# Designing a minibinder for a Tenacibaculum DUF4265 protein

The target is a DUF4265 domain-containing protein from Tenacibaculum.

Target sequence: MKKILFEYEILDEFGVESIWTTSLGNDVYRIENIPFYAKEYAYKDLVKVKKINDSLYVDVLYEESGNSVIRILFNEEDLDLKQEVTSELERLGCGWEGSNIDRLISINVPKNIDYSEVEDFLIKGELLETFEYEEACISEKHQEDNNE

Starting binder: QVAILPAYSPDDRDREDGSHEVYLPSSNVNSLEDVIPVVRSLAERFAEQGDRFQERVELDILKNLEAQQ

Predicted complex (target, then binder):
């Protein structure tokens, strides 16, 4: 696998997120991590890459996977509930990754599951003040799930 | 010339090194000493905008950066 640098904008600053990818040939790479900060991309998206000096950067989205990305930030008093929350998201068909920020996790919502069920769980958790959540990258398919 | 903020998955089967690294390449950032004021400013600016989610994320990032000094 190759680490590719994903530049993202945050206010008037720029950051870079390093993401593991699989080369598919012809400068096409598949995303193998759930992004945390590069909100234009989802798990398993295909991207084209450019080389700048000795580093590989994302150039352009090549093909959307149809997956969506949710970020969850736990309240400090409820971090002990992280296992229960991630277990329920897994039961709904989602994947998740942690980071060096203990309270922050990133959620993959696969294309083929009904987003409305995931969103109902997320709304409940936010109402209970267990965590806050953010729809970092919502696919067209998952947007349609909510419109029905 | 940017700070690297490593990230990792708690599911060790697929990950060994916490593979999310964050760089802040703007404004000649080249050390922890240079990154910390940028992150602190971002947290303050998100607070002013009422973006509580991102403010809290930046504050947690700041806490981790300060612990590395």
């Amino acid at each position: 696998m190759k680490k590719i640098l994903f530049e993202y904008e945050i206010l008037d600053e720029f950051g870079v997120e390093s993401i593991w990818t699989t080369s598919l040939g012809n400068d096409v790479y598949r995303i193998e991590n759930i992004p945390f900060y590069a909100k234009e991309y989802a798990y398993k998206d295909l991207v084209k890459v450019k080389k700048i000096n000795d580093s590989l950067y994302v150039d352009v989205l090549y093909e959307e996977s149809g997956n969506s990305v949710i970020r969850i930030l736990f309240n400090e008093e409820d971090l002990d509930l992280k296992q229960e929350v991630t277990s329920e998201l897994e039961r709904l068909g989602c994947g998740w990754e942690g980071s060096n920020i203990d309270r922050l996790i990133s959620i993959n919502v696969p294309k083929n599951i009904d987003y409305s069920e995931v969103e109902d769980f997320l709304i409940k958790g936010e109402l209970l003040e267990t965590f806050e959540y953010e729809e970092a990258c919502i696919s067209e398919k998952h947007q349609e799930d909510n419109n029905e | 010339q940017v700070a690297i903020l490593p990230a990792y998955s708690p599911d060790d089967r697929d990950r060994e090194d916490g593979s999310h690294e964050v760089y802040l390449p703007s404004s000649n950032v080249n050390s922890l000493e240079d990154v910390i004021p940028v992150v602190r400013s971002l947290a303050e600016r998100f607070a002013e905008q009422g973006d509580r989610f991102q403010e809290r994320v930046e504050l947690d990032i700041l806490k981790n950066l300060e612990a590395q000094q």

Every structure and outcome here comes from a computed prediction of the interface, not from measurement.

## 1. Arginine 52 to aspartate, glutamate 58 to glycine

In the binder's second helix, Arg52 grazes target Glu132 and Glu58 grazes target Ile10. The candidate ranks far worse than the start and is dropped. The model cannot place it reliably, so contacts offer no explanation. Aspartate might repel Glu132, and glycine might destabilize the helix.

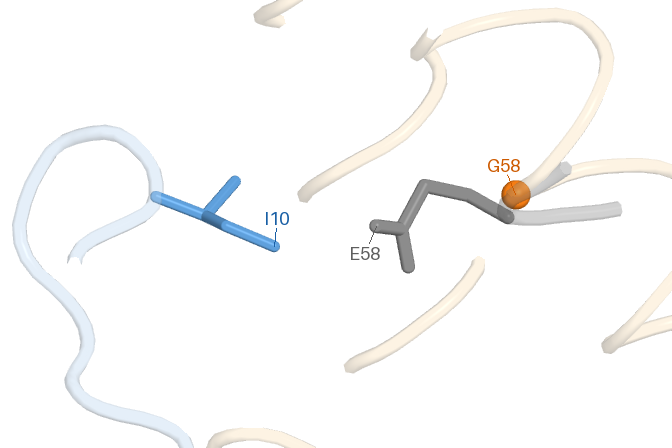
Glutamate 58 to glycine near target Ile10, with the old side chain gray, the new residue orange and the target blue. Only one of the repeated predictions is pictured each time, with dashes for its possible hydrogen bonds; only those that persist from model to model count as bonds in the text.

## 2. Aspartate 60 to glutamate, asparagine 64 to valine

On the same helix, Asp60 forms a salt bridge with target Arg103, and Asn64 hydrogen-bonds to the backbone of target Asn100. Predicted binding is about unchanged, so the start stays. Glutamate keeps the bridge, while valine loses a hydrogen bond that seems dispensable.

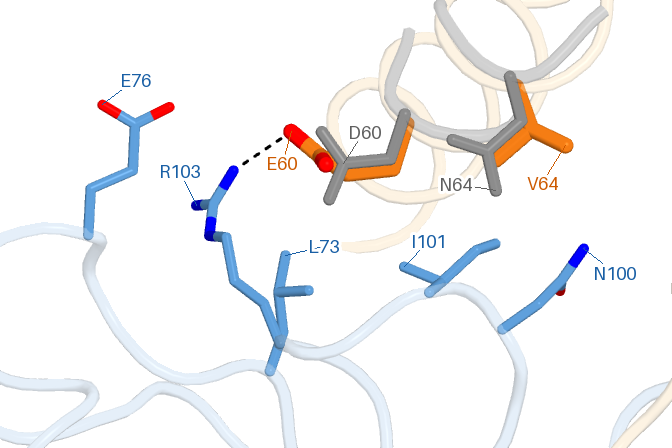
Aspartate 60 to glutamate and asparagine 64 to valine, near target Asn100, Ile101 and Arg103.

## 3. Arginine 15 to isoleucine, glutamate 21 to lysine

Binder loop residue Arg15 brushes target Trp20 and Asn33. Glu21, in the binder's second strand, salt-bridges target Lys3 and pairs backbones with target Ser18. This candidate ranks about level and is not kept. The binder shifts and Lys21 loses both interactions, suggesting neither is essential here.

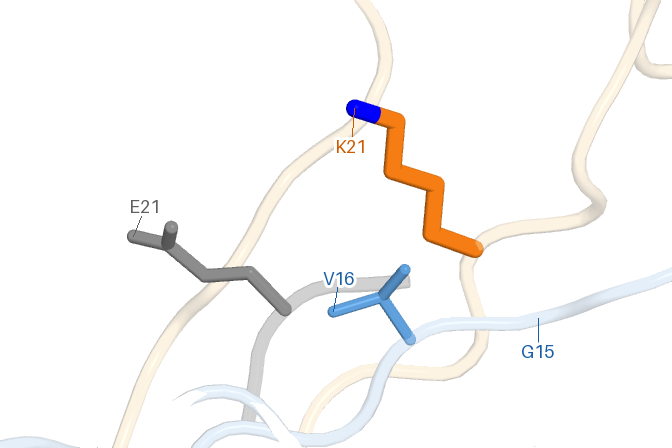
Glutamate 21 to lysine near target Gly15 and Val16, with the old binder overlaid on the new pose.

## 4. Alanine 7 to glutamate, tyrosine 8 to phenylalanine

Both residues lie in the binder's first strand and touch target Ser99, Ala7 only lightly. The ranking hardly moves, and the start remains. In a shifted pose, Glu7 has no consistent partner and Phe8 just reaches target Lys3. The contacts do not explain this tolerance.

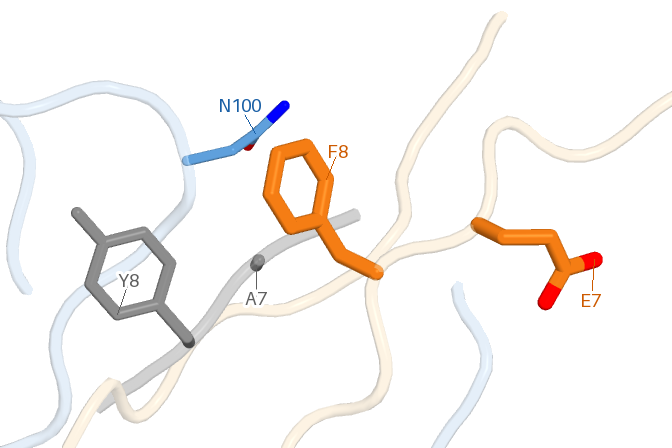
Alanine 7 to glutamate and tyrosine 8 to phenylalanine near target Asn100, with the old binder overlaid on the new pose.

## 5. Phenylalanine 53 to valine, isoleucine 61 to phenylalanine

From the binder's second helix, Phe53 rests against target Arg71, Ile72, Leu73, Glu132, Tyr133 and Glu134, while Ile61 meets target Ile101. The candidate is predicted to bind far more weakly and is discarded. Val53 reaches only Leu73 and Glu132 of that patch, whereas Phe61 still meets Ile101. Losing the broad ring at 53 is the likelier cause, though neither replacement is tested alone.

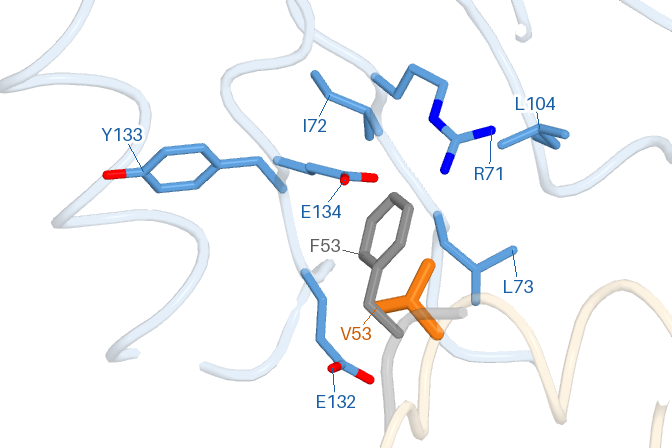
Phenylalanine 53 to valine, amid target Arg71 through Leu73 and Glu132 through Glu134.

## 6. Leucine 42 to glutamine, asparagine 64 to lysine

Leu42, in the binder's first helix, contacts target Ile10, Leu11 and Glu13, and binder Asn64 bonds to target Asn100. The result is a comparable predicted binder and is not adopted. Gln42 still lies against Ile10 and Leu11, and Lys64 retains the bond, which probably preserves the fit.

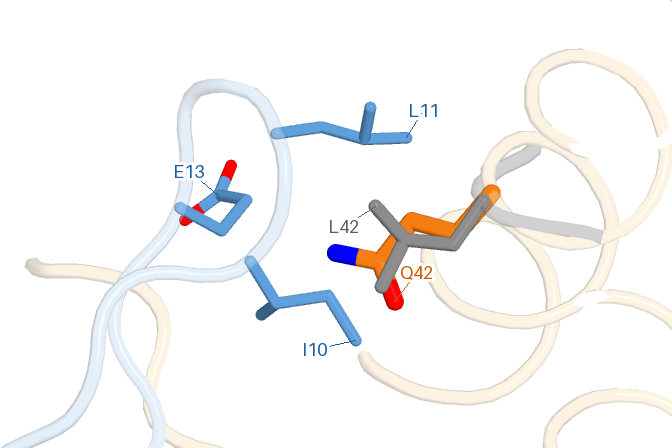
Leucine 42 to glutamine beside target Ile10, Leu11 and Glu13.

## 7. Serine 19 to alanine, histidine 20 to arginine

Binder loop residue Ser19 skims target Lys3, Ser18, Trp20 and Asn33. His20, in the second strand, contacts target Glu17, Asn33 and Phe36. The candidate ranks better and becomes the best design so far.

Arg20 forms salt bridges with target Glu17 and Glu97, and hydrogen-bonds to target Asn33 and the backbones of Ser18 and Ile34. The Ala19 backbone bonds to target Lys3 and Trp20. A long, positive side chain with several hydrogen-bond donors plausibly suits this acidic site, although both replacements may contribute.

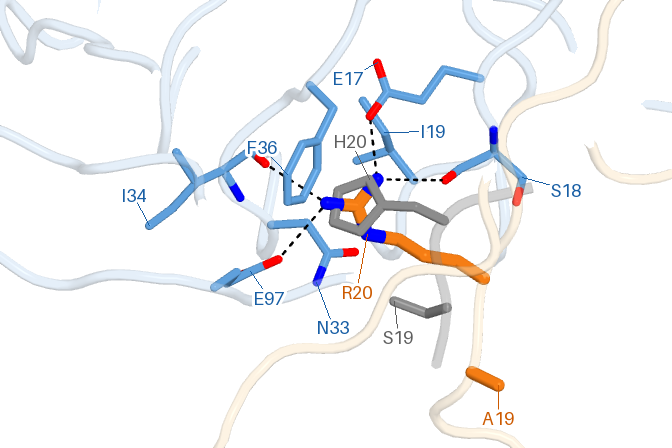
Serine 19 to alanine and histidine 20 to arginine, near target Glu17, Ser18, Asn33 and Glu97.

## 8. Tyrosine 23 to glutamate, arginine 45 to asparagine

The binder's second-strand Tyr23 leans on target Val16 and pairs with its backbone, while first-helix Arg45 salt-bridges target Asp12. Predicted binding is weaker, so both replacements are dropped. The pose moves, Glu23 loses the pairing, and Asn45 trades the bridge for a bond to the backbone of target Ile10. Either loss could matter.

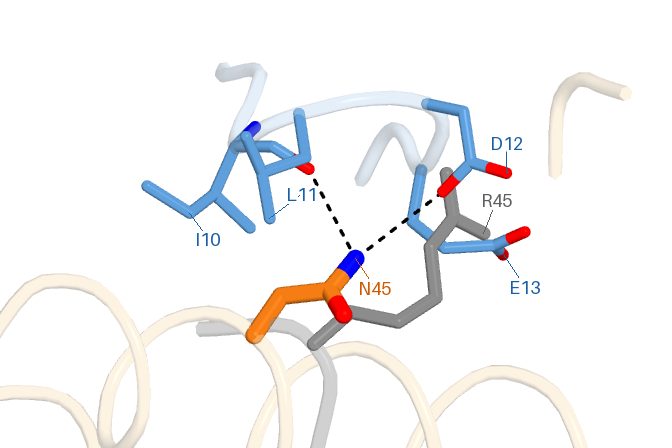
Arginine 45 to asparagine near target Ile10 through Glu13, with the old binder overlaid on the new pose.

## 9. Tyrosine 23 to isoleucine, leucine 42 to glutamine

Binder Tyr23 makes backbone bonds to target Tyr8 and Val16, and Leu42 now touches target Leu11 and Glu13. This is a poorer predicted binder and is set aside. Ile23 loses those bonds and only skims target Phe14 through Val16. Since Gln42 is tolerated in candidate 6, suspicion falls on losing the tyrosine, which may steady the strand pairing.

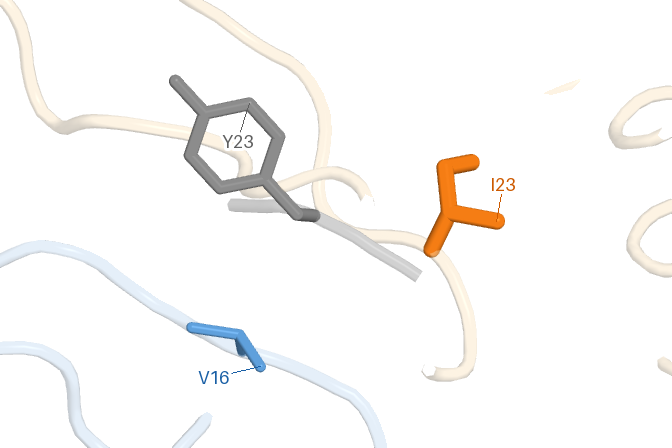
Tyrosine 23 to isoleucine beside target Val16.

## 10. Alanine 7 to glutamate, isoleucine 61 to leucine

Binder Ala7 now nestles against target Phe36 and Ser99, and Ile61 against target Ile101. By the model, the candidate is less likely to bind, and it is dropped. The binder shifts, Glu7 finds no lasting contact, Leu61 loosens, and binder Leu5 loses packing. Glutamate may cost more than in candidate 4 because position 7 now fits closely, but Leu61 could also be responsible.

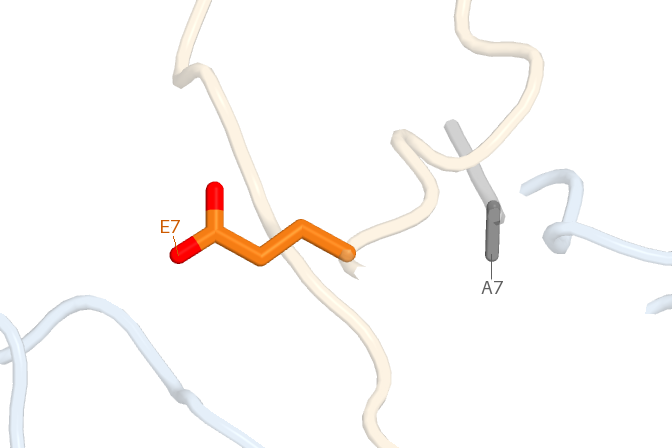
Alanine 7 to glutamate, with the old binder overlaid on the new pose and no target residue near enough to draw.

## 11. Proline 10 to glutamine, valine 57 to threonine

The binder's loop Pro10 lies against target Trp96 and Glu97, and second-helix Val57 against target Leu73 and Leu104. The candidate ranks worse and is not kept. Gln10 has no stable partner, and Thr57 makes only glancing contact. A hydroxyl probably suits those leucines poorly, and the loop may miss proline's rigidity.

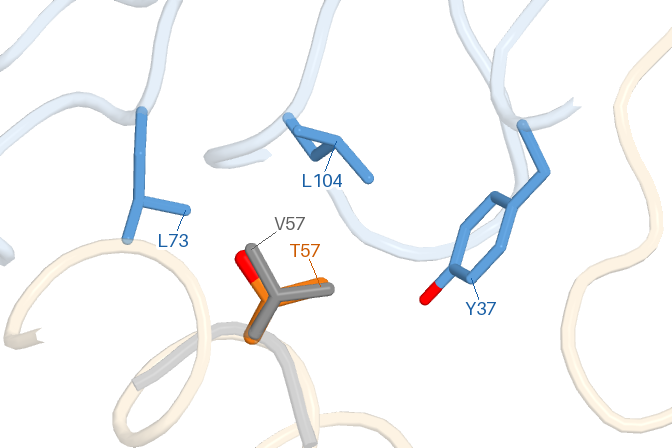
Valine 57 to threonine near target Tyr37, Leu73 and Leu104.

## 12. Alanine 19 to leucine, phenylalanine 46 to histidine

Binder Ala19 bonds through its backbone to target Lys3 and Trp20, while first-helix Phe46 covers target Ile10 and Leu11. Predicted binding is similar, and neither replacement is retained. Leu19 keeps the Lys3 bond, and His46 covers the same pair, so a more polar ring apparently suffices.

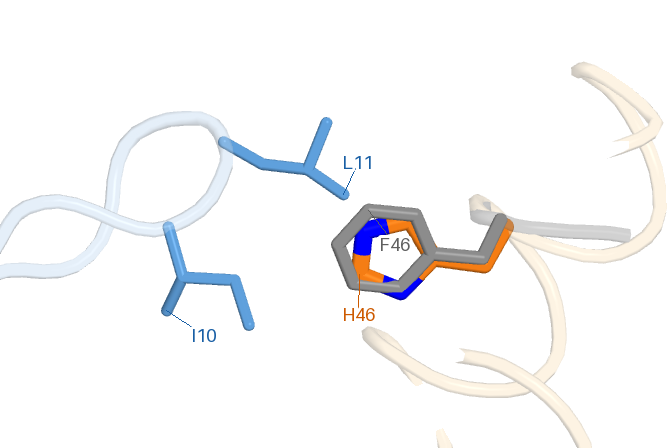
Phenylalanine 46 to histidine beside target Ile10 and Leu11.

## 13. Glutamate 21 to threonine, glutamine 49 to arginine

Binder Glu21 engages target Lys3 and Ser18, and first-helix Gln49 grazes target Leu11. The candidate ranks about even, leaving the best design so far in place. Thr21 loses the salt bridge but keeps the backbone pairing, and Arg49 settles against Leu11. Again, the negative charge at 21 looks optional.

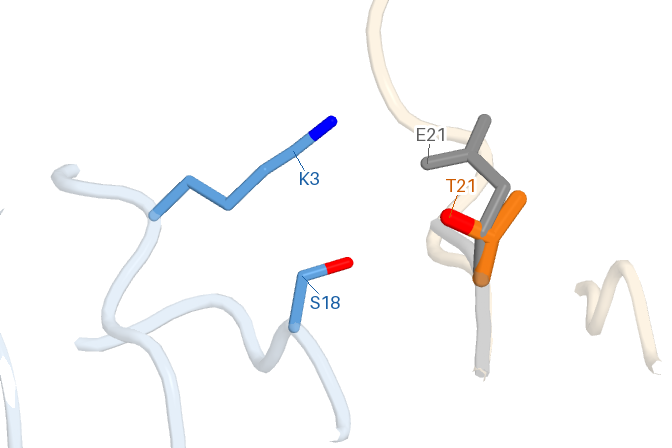
Glutamate 21 to threonine near target Lys3 and Ser18.

## 14. Glutamine 54 to glutamate, glutamate 58 to phenylalanine

In the binder's second helix, both residues hydrogen-bond to target Tyr37, and Gln54 also to target Arg71. Predicted binding holds steady, and the pair is not carried forward. Glu54 gains salt bridges to target Lys39 and Arg71, perhaps offset by repulsion from target Glu134. Phe58 exchanges its hydrogen bond for packing against target Ile10 and Tyr37.

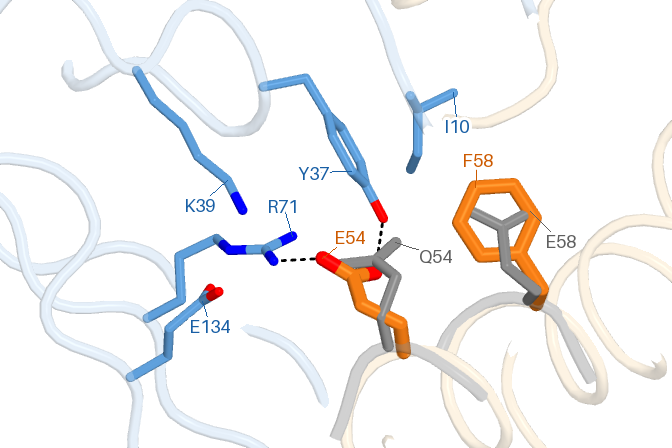
Glutamine 54 to glutamate and glutamate 58 to phenylalanine, among target Ile10, Tyr37, Lys39, Arg71 and Glu134.

## 15. Serine 9 to arginine, aspartate 17 to glutamate

In the binder's loop, Ser9 touches target Glu97 and Asp17 brushes target Trp20. The candidate is predicted to bind more tightly and becomes the best design so far. Arg9 adds a salt bridge to Glu97 and a bond to the backbone of target Glu32, while binder Glu17 remains peripheral. Arginine's charge and reach are the likelier explanation, though its effect is not isolated.

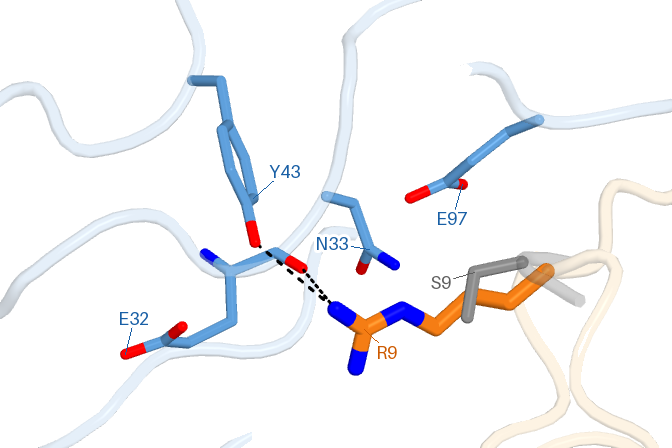
Serine 9 to arginine near target Glu32, Asn33, Tyr43 and Glu97.

## 16. Glutamine 54 to glutamate, asparagine 64 to leucine

Binder Gln54 touches target Ile10 and bonds to Tyr37 and Arg71, while binder Asn64 skims target Asn100 and Ile101. The candidate ranks worse and is dropped. Leu64 rests on Asn100. Glu54 has the same charged neighbors as in candidate 14 but lacks the Tyr37 bond. That loss, the absence of binder Phe58, or the leucine could explain the difference.

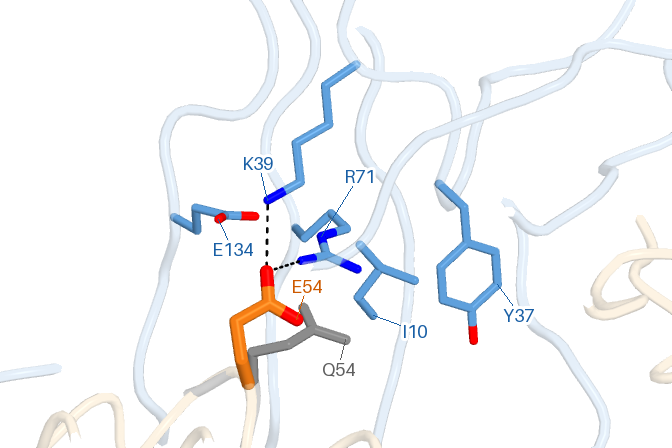
Glutamine 54 to glutamate among target Ile10, Tyr37, Lys39, Arg71 and Glu134.

## What this target wants from a binder

Candidate 15 is the best overall and ranks better than the start, carrying Arg9, Glu17, Ala19 and Arg20.

Final binder: QVAILPAYRPDDRDREEGAREVYLPSSNVNSLEDVIPVVRSLAERFAEQGDRFQERVELDILKNLEAQQ

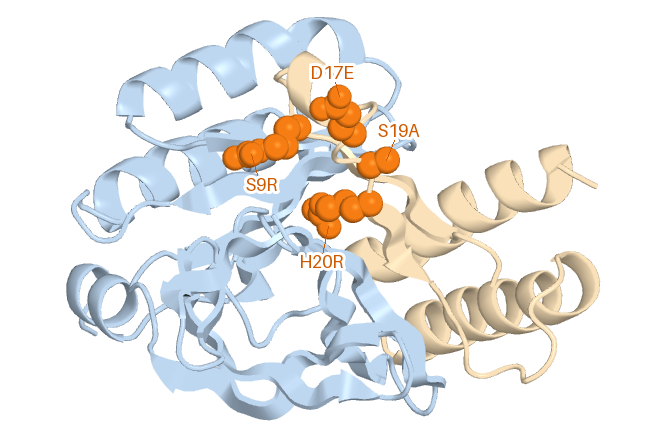
The final complex, with the target pale blue, the binder pale orange and the replaced side chains as orange spheres.

The predictions favor arginines at binder positions 9 and 20, facing the acidic region around target Glu17 and Glu97. They also favor keeping aromatic Phe53 on the patch around target Leu73, and Tyr23 where the binder's strand pairs with target Val16. Small Ala7 and nonpolar Leu5, Pro10, Val57 and Ile61 appear to supply supporting packing, and neutral Gln54 looks safer than glutamate. Binder positions 19, 21 and 46 tolerate variety.

The modelled results argue against shrinking Phe53, putting glutamate or isoleucine at 23, making 10 and 57 polar together, or combining aspartate at 52 with glycine at 58. Because replacements come in pairs, each single-position preference remains an inference.